Fitting a Nanobody to GlcG

How does a protein grip a surface that is partly charged and partly greasy? This site on GlcG, a protein from Pseudomonadota, sets aspartates and a lysine beside alanines and larger aliphatic side chains. A binder has to cover the nonpolar surface while compensating any charged group that it deprives of water.

The target sequence is: MTDDDVKAMAAAAEAHAREHHWNVTIAIVDDGGHLLHLHRLEGAGASTAEMATGKARTAVLGRRETKVYEDTIKQGRTAFLSAPLTAMLEGGVPIFVGADIVGAVGVSGVKSEQDAQIARAGIAALGIENV

The starting binder, a nanobody of 123 residues, is: QVQLQESGGGLVQAGGSLRLSCTTSGLTFGGYRMSWFRQAPGEEREFVGAIYASGVVTDYADSVKGRFTISRDNAKNTFYLQMNSLKTEDTAVYYCAALRALVRDRSESYYYWGQGTQVTVSS

A model of the two together, with the target as the first chain:
């Protein structure tokens, strides 16, 4: 994942958030879960910085949207709370190229579905097929 | 496979405008960053600007900011470089290039290159 890829995703996610007047933090991580980009938009609460980062990291390490973990816990598998993952809340979206995980986007600050929408808007900037 | 062909080069007077086109094939996958480069005789190849499949433009070289515009027509599989307020120092062979997004190595060996089109700006 190049600097230009990260800049393109960050710009698109930010533009989407600003269009809707959603004050969020946007985090982008590499395939190891290490931070490449973090931007807390004006008006986003301070806790959103760590939340967005945690969502991105959990998405890439787990190779799943963080919504999957939220739903699993919500459906009664509370033993999953002992898993060594953080921010198991919707808003983290992994990035795949074929079968290869290359990173993730994490967003926090508005409703969880809107957080995920912003993350997907960022990834869509690259024009890849992200399944 | 990705194949690129530039067109629209030619002779133009300083202060004039010219529009280059890059026709692409093999972009059925999407996920390419399309770039324009230029090379004057005896000089190293210079980055001009880039655009993603979504239409997001990530950068322009400082030497062309405000004068050049990159755009994409996905229906025609074509990328454009609109060059306005041309200067004699814009004289070069212009290349379009494609790089797959999210590659780990960005060396020139990973670019797909066109053949180039000559732009000559006379005073």

Numbering runs sequentially along each chain, without an antibody scheme. Nobody has measured binding here; every structure and outcome is a computed prediction. Each round mutates the running best and is compared with it.

We begin with V57Y in the binder's CDR2 loop, where Val57 has no steady contact with the target. In which direction does it push predicted binding? Upward, and this becomes the running best. Tyr57 hydrogen-bonds to target Asp4 and lies against Lys7 and Ala8, so its longer reach probably explains the gain. Its neighbours adjust: binder Val56 moves from target Ala8 to Ala11, and binder Asp59 comes close to the like charge of target Asp4.

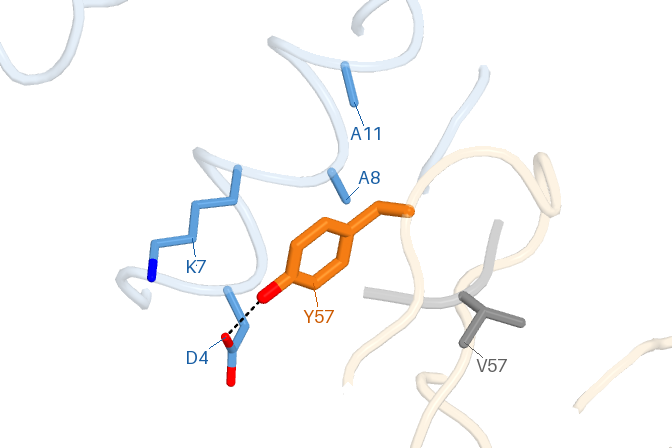
V57Y near target Asp4, Lys7, Ala8 and Ala11, with the old side chain gray, the new one orange and target residues blue. Dashes in these pictures mark polar contacts in a single prediction; the description keeps to bonds found in a majority of the models.

Now take G30Y, Y52M and A101G together. Gly30 and Ala101 only graze the target, while Tyr52 rests against target Asp4, Asp5, Ala8 and Leu126 and hydrogen-bonds to both the side chain and backbone of Asp5. Worth it? Probably not; binding is predicted to fall steeply, and no reliable pose emerges. Losing Tyr52 is a plausible cause, but the three mutations cannot be separated.

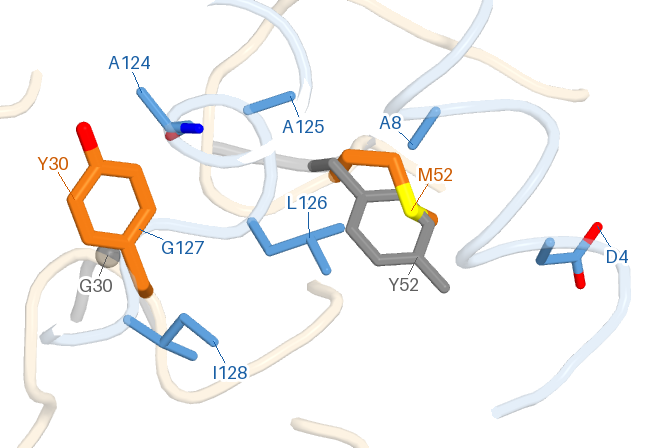
Y52M and G30Y, overlaid on the earlier pose, near target Asp4, Ala8, Leu126 and Gly127.

Consider S54T, L102Y and V103R. Ser54 shares a backbone hydrogen bond with target Ala125, and Val103 brushes target Met1. The binder's Leu102, in CDR3, nestles among target Met1, Asp5, Val97, Val102, Leu126 and Ile128. Is the binder improved? It appears not; modelled binding is far worse, with no dependable placement. Tyrosine may be too bulky for that mostly nonpolar pocket, though its companions could also be responsible.

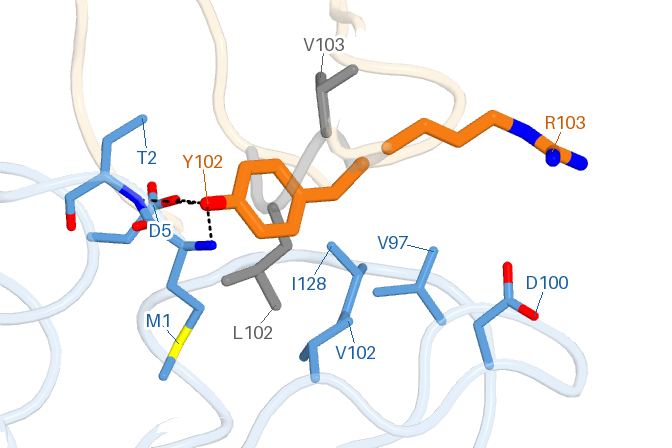
L102Y and V103R near target Met1, Asp5, Val97, Val102 and Ile128.

Y52F removes just the hydroxyl through which Tyr52 hydrogen-bonds to target Asp5. How does predicted affinity change? It falls. Phe52 still sits against target Asp4, Asp5, Ala8 and Leu126, but the hydrogen bonds are gone, which suggests that they add something the ring alone cannot supply.

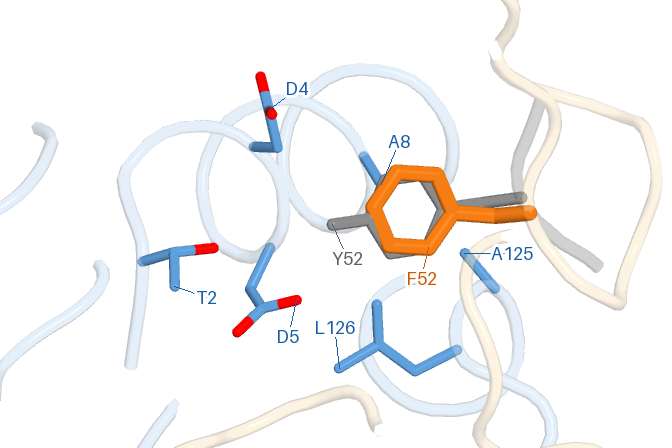
Y52F near target Asp4, Asp5, Ala8 and Leu126.

Y52R replaces that same tyrosine, beside target Asp4 and Asp5, with a positive side chain. Which way does it push binding? Sharply downward in the prediction, and the binder finds no convincing position. Opposite charges look attractive, but flexible arginine probably cannot reproduce the fit of a flat ring with a precisely placed hydroxyl.

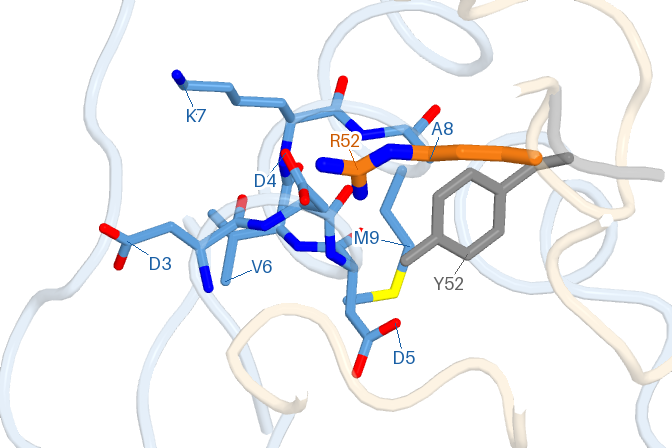
Y52R, overlaid on the earlier pose, near target Asp4, Asp5, Lys7 and Ala8.

Next come G31P, V56A and Y57V. The binder's Gly31 makes a backbone hydrogen bond with target Gly127, Val56 touches target Ala11, and Tyr57 spans target Asp4, Lys7 and Ala8. Are these worth making? Probably not; a large loss of binding is predicted, and the pose is uncertain. The set undoes the earlier tyrosine gain, and proline may distort CDR1, but no single mutation can be blamed.

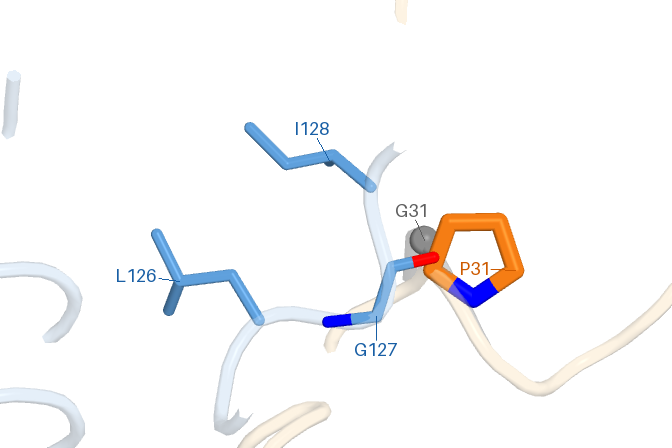
G31P, overlaid on the earlier pose, near target Leu126, Gly127 and Ile128.

V56T keeps the branched shape of Val56, which lies against target Ala11, but swaps a methyl for a hydroxyl. Does that improve the binder? It appears not; predicted binding worsens greatly, leaving no trustworthy pose. A polar group may be unwelcome as long as this position presses on a nonpolar alanine.

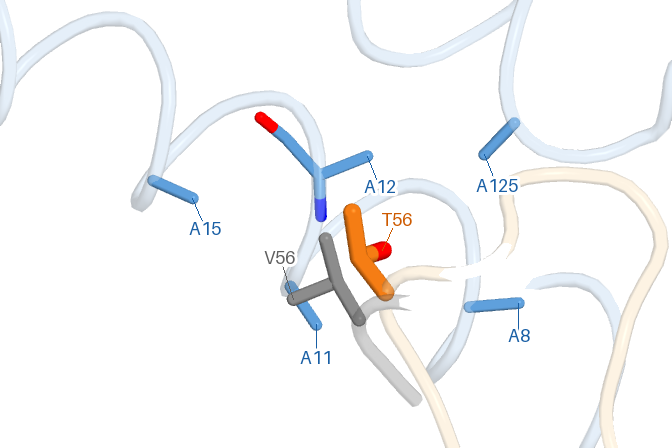
V56T, overlaid on the earlier pose, near target Ala8, Ala11, Ala12 and Ala125.

Suppose we combine A53S, L102G and R106P. Ala53 has a backbone hydrogen bond with target Ala125, and Leu102 fills the nonpolar pocket. Arg106, initially paired with target Asp4, now has no stable partner. What happens to predicted affinity? It plunges, and the complex cannot be modelled with confidence. Glycine would leave the pocket empty, a likely cost that this round does not isolate.

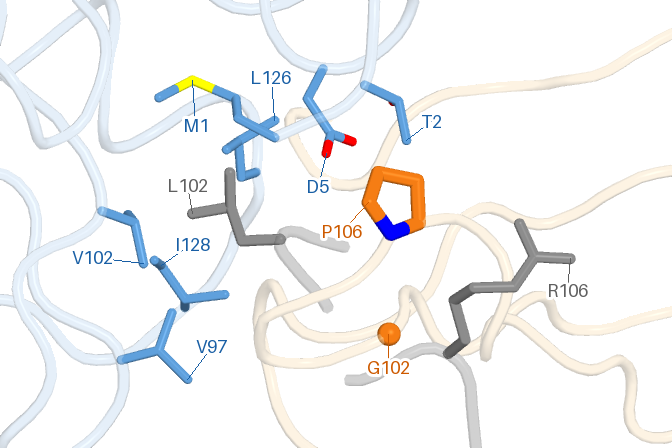
L102G and R106P, overlaid on the earlier pose, near target Met1, Thr2, Val97, Val102 and Leu126.

In CDR1, R33H replaces an arginine that leans on target Asp4 and forms a salt bridge with it. Where does this push predicted binding? Downward. His33 still touches target Asp4 and gains a hydrogen bond to Asp5, but the pose shifts and binder Tyr52 loses its own bonds to that aspartate. The new contacts apparently cannot repay the loss of those bonds and the salt bridge.

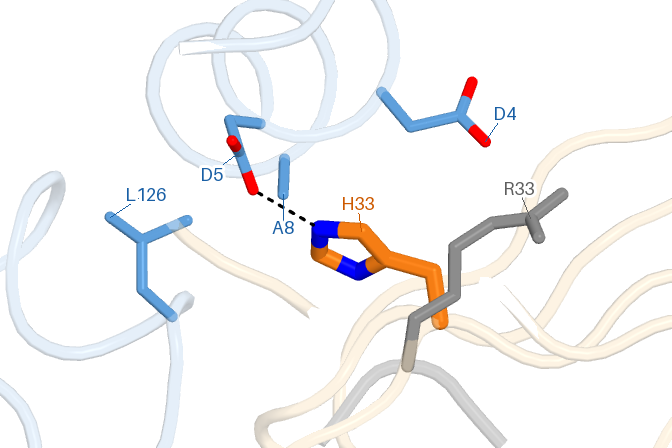
R33H near target Asp4, Asp5, Ala8 and Leu126.

What about R33S, A53E and Y57L? Arg33 and Tyr57 both engage target Asp4, while the backbone of Ala53 holds target Ala125. Is the exchange worthwhile? Probably not; binding is expected to drop heavily, and no clear pose remains. Removing both partners of target Asp4 could explain it, as could bringing glutamate toward an already acidic site.

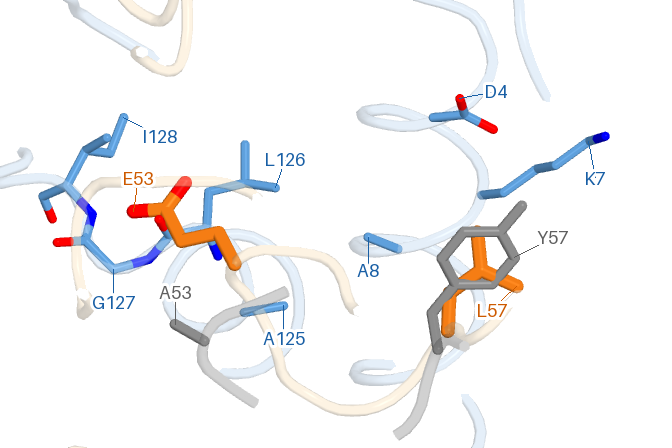
Y57L and A53E, overlaid on the earlier pose, near target Asp4, Lys7, Ala8 and Ala125.

A53T puts a small, branched side chain on the residue whose backbone bonds to target Ala125. Is the binder better for it? It appears so; predicted binding improves, and the mutation is carried forward. Thr53 itself only skims target Leu126 and Gly127. However, binder Tyr52 gains a hydrogen bond to the backbone of target Asp4 while losing some packing, Tyr57 reaches target Ala11, and Ser54 now uses its side chain to bond to the backbone of target Ala125. The benefit is probably indirect, through a resettling of CDR2.

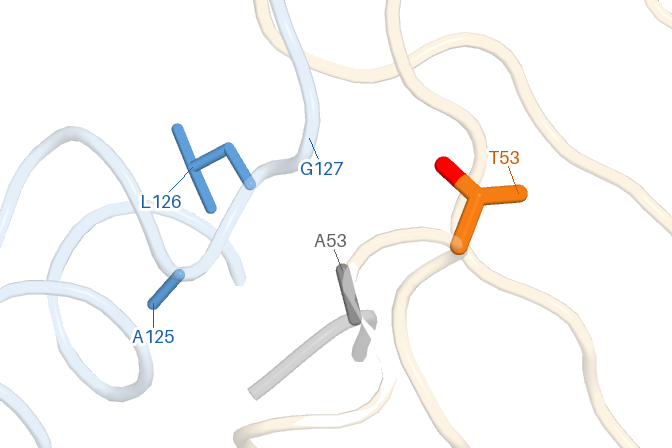
A53T near target Ala125, Leu126 and Gly127.

Try V56T, Y57A and A101Y. Val56 now merely grazes target Ala12 and Ala125, Tyr57 covers target Ala8 and Ala11, and Ala101 lightly touches target Asp5 and Leu126. How does predicted affinity respond? It falls a long way, with no credible pose. Stripping the ring from position 57 or crowding one into position 101 could each contribute.

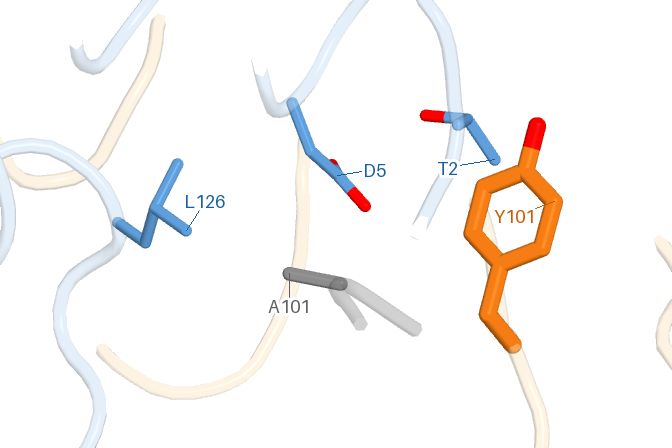
A101Y, overlaid on the earlier pose, near target Thr2, Asp5 and Leu126.

V103I adds one carbon to Val103, whose backbone at this stage hydrogen-bonds to that of target Met1. In which direction does computed binding move? Steeply downward, and the binder's placement becomes unreliable. The contacts do not explain this, since isoleucine could make the same backbone bond.

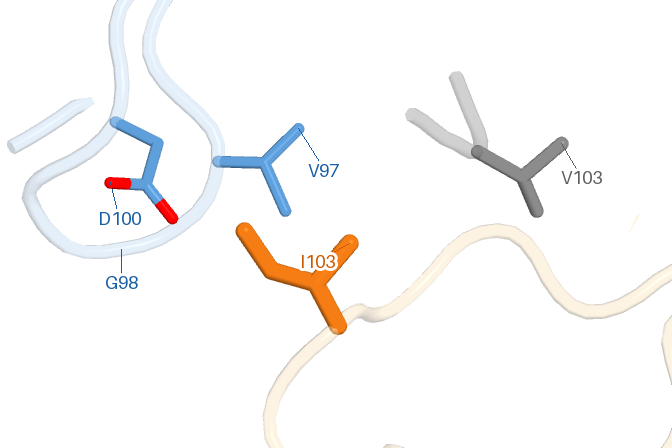
V103I, overlaid on the earlier pose, near target Val97, Gly98 and Asp100.

Now weigh V56T, R106P and Y110S. Val56 has only its glancing contact with target Ala12 and Ala125, and neither Arg106 nor Tyr110 steadily touches the target. Worth it? Probably, yes. A gain in binding is predicted, and all three join the running best. Pro106 settles against target Thr2, Thr56 skims target Ala125, and Ser110 makes no lasting contact. Binder Asp59 loses a salt bridge with target Lys7, and Val103 loses its bond to target Met1. Proline may help by packing and by stiffening CDR3, but the credit belongs to the set. Threonine is perhaps tolerated now because position 56 no longer presses on target Ala11.

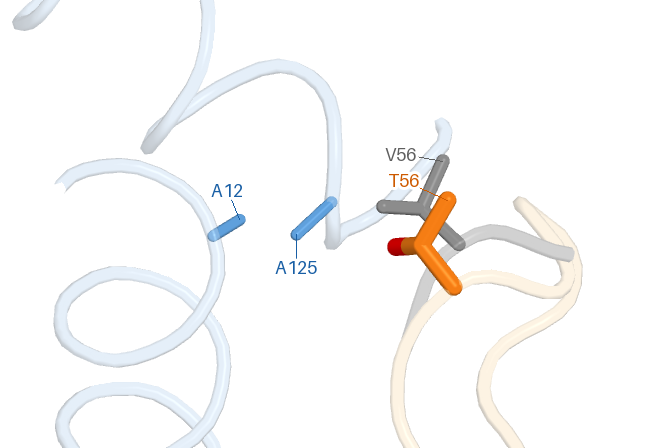
V56T near target Ala12 and Ala125.

Y52S keeps a hydroxyl but removes the ring of Tyr52, which covers target Ala8 and Leu126 and bonds to Asp4 and Asp5. Is this an improvement? It appears not; modelled binding is much weaker, and no firm pose is found. Serine is presumably too short either to cover that surface or to reach the aspartates.

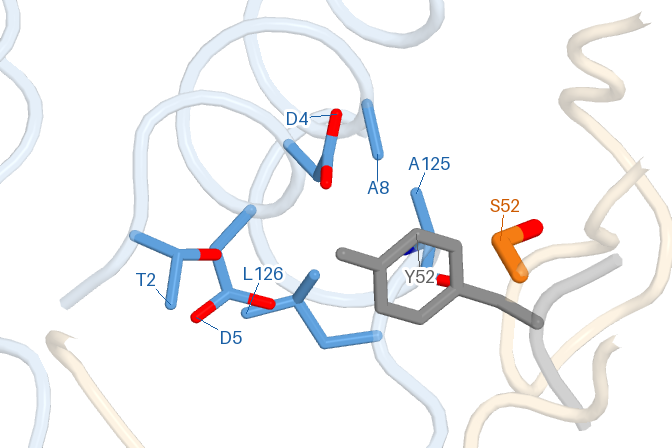
Y52S, overlaid on the earlier pose, near target Asp4, Asp5, Ala8 and Leu126.

Take R33I, Y52G and S54L. Arg33 pairs with target Asp4, Tyr52 bonds to target Asp4 and Asp5, and Ser54 bonds to target Ala125. What becomes of predicted affinity? It drops sharply, with no well-defined complex. All three side chains lose their polar groups, so the damage may well be shared.

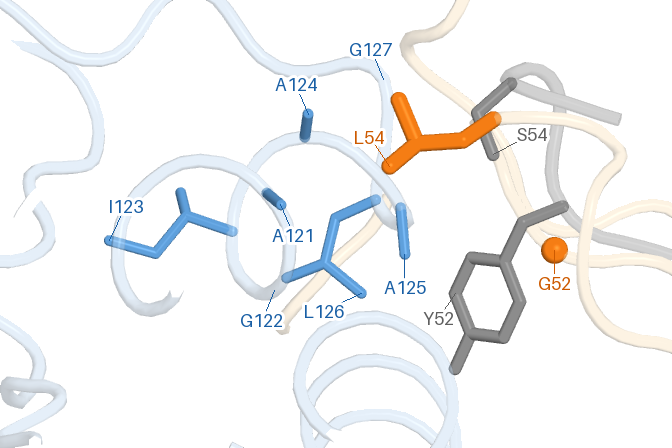
Y52G and S54L, overlaid on the earlier pose, near target Ala124, Ala125, Leu126 and Gly127.

Y32K changes Tyr32 in CDR1, which only brushes target Leu126. Which way does predicted binding go? Far downward, and the pose is left in doubt. So faint a contact does not account for this; the ring might instead support the binder's own loops.

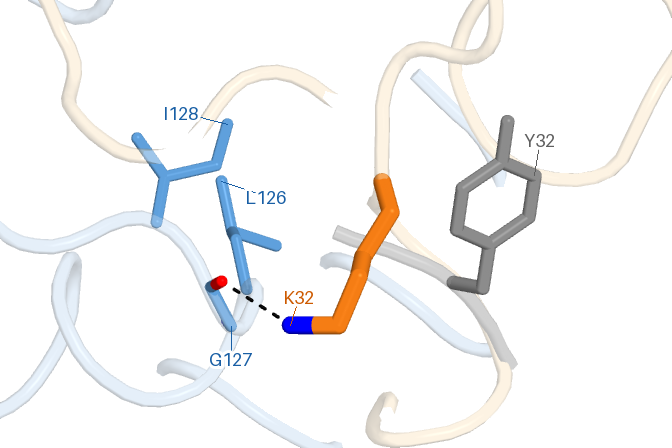
Y32K near target Leu126, Gly127 and Ile128.

R104Y replaces the CDR3 arginine that forms a salt bridge with target Asp31. Is it worth doing? Not for binding; essentially no change is expected, and the running best keeps Arg104. Tyr104 finds no steady partner, which suggests that this salt bridge contributes little.

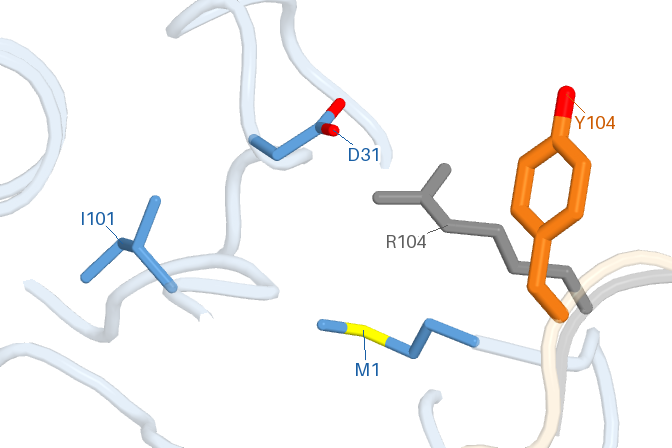
R104Y near target Met1, Asp31 and Ile101.

The best design overall carries A53T, V56T, V57Y, R106P and Y110S. It is predicted to bind far better than the start, although confidence in its modelled interface is only moderate.

Its sequence is: QVQLQESGGGLVQAGGSLRLSCTTSGLTFGGYRMSWFRQAPGEEREFVGAIYTSGTYTDYADSVKGRFTISRDNAKNTFYLQMNSLKTEDTAVYYCAALRALVRDPSESSYYWGQGTQVTVSS

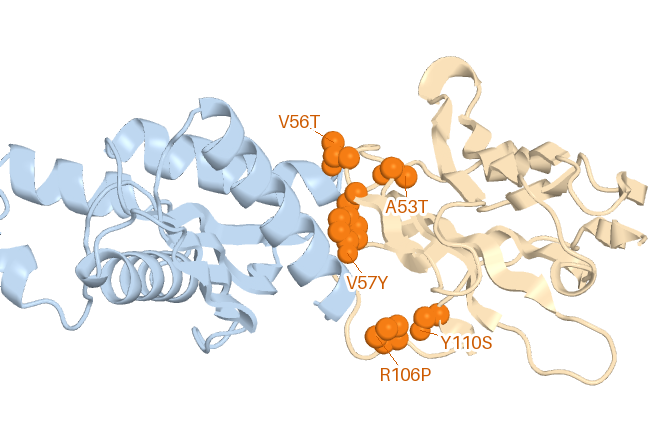
The whole final complex, with the target pale blue, the binder pale orange and side chains that differ from the start as orange spheres.

So what does this target want from a binder? The predictions favor two tyrosines in CDR2. Tyr52 covers target Ala8 and Leu126 while hydrogen-bonding to Asp4 and Asp5, and phenylalanine, arginine and serine all fall short there. Tyr57 lies along target Lys7, Ala8 and Ala11. Between them, threonine is favored over alanine at binder position 53, beside a small polar Ser54 that holds the backbone of target Ala125.

They also favor Arg33 as a positive partner for target Asp4, whereas the charge on Arg104 seems dispensable. An aliphatic Leu102 appears to suit the pocket formed by target Met1, Val97, Val102 and Leu126, and Pro106 fits against target Thr2, though both positions are only ever mutated alongside others.

What should be avoided? The predictions argue against shrinking the interface tyrosines, against trading a fitted ring for a charge simply because the site is acidic, and against a polar group at position 56 when it presses on target Ala11. They also favor keeping the binder's Tyr32 and Val103, where a single mutation is costly even though neither side chain makes much contact with the target.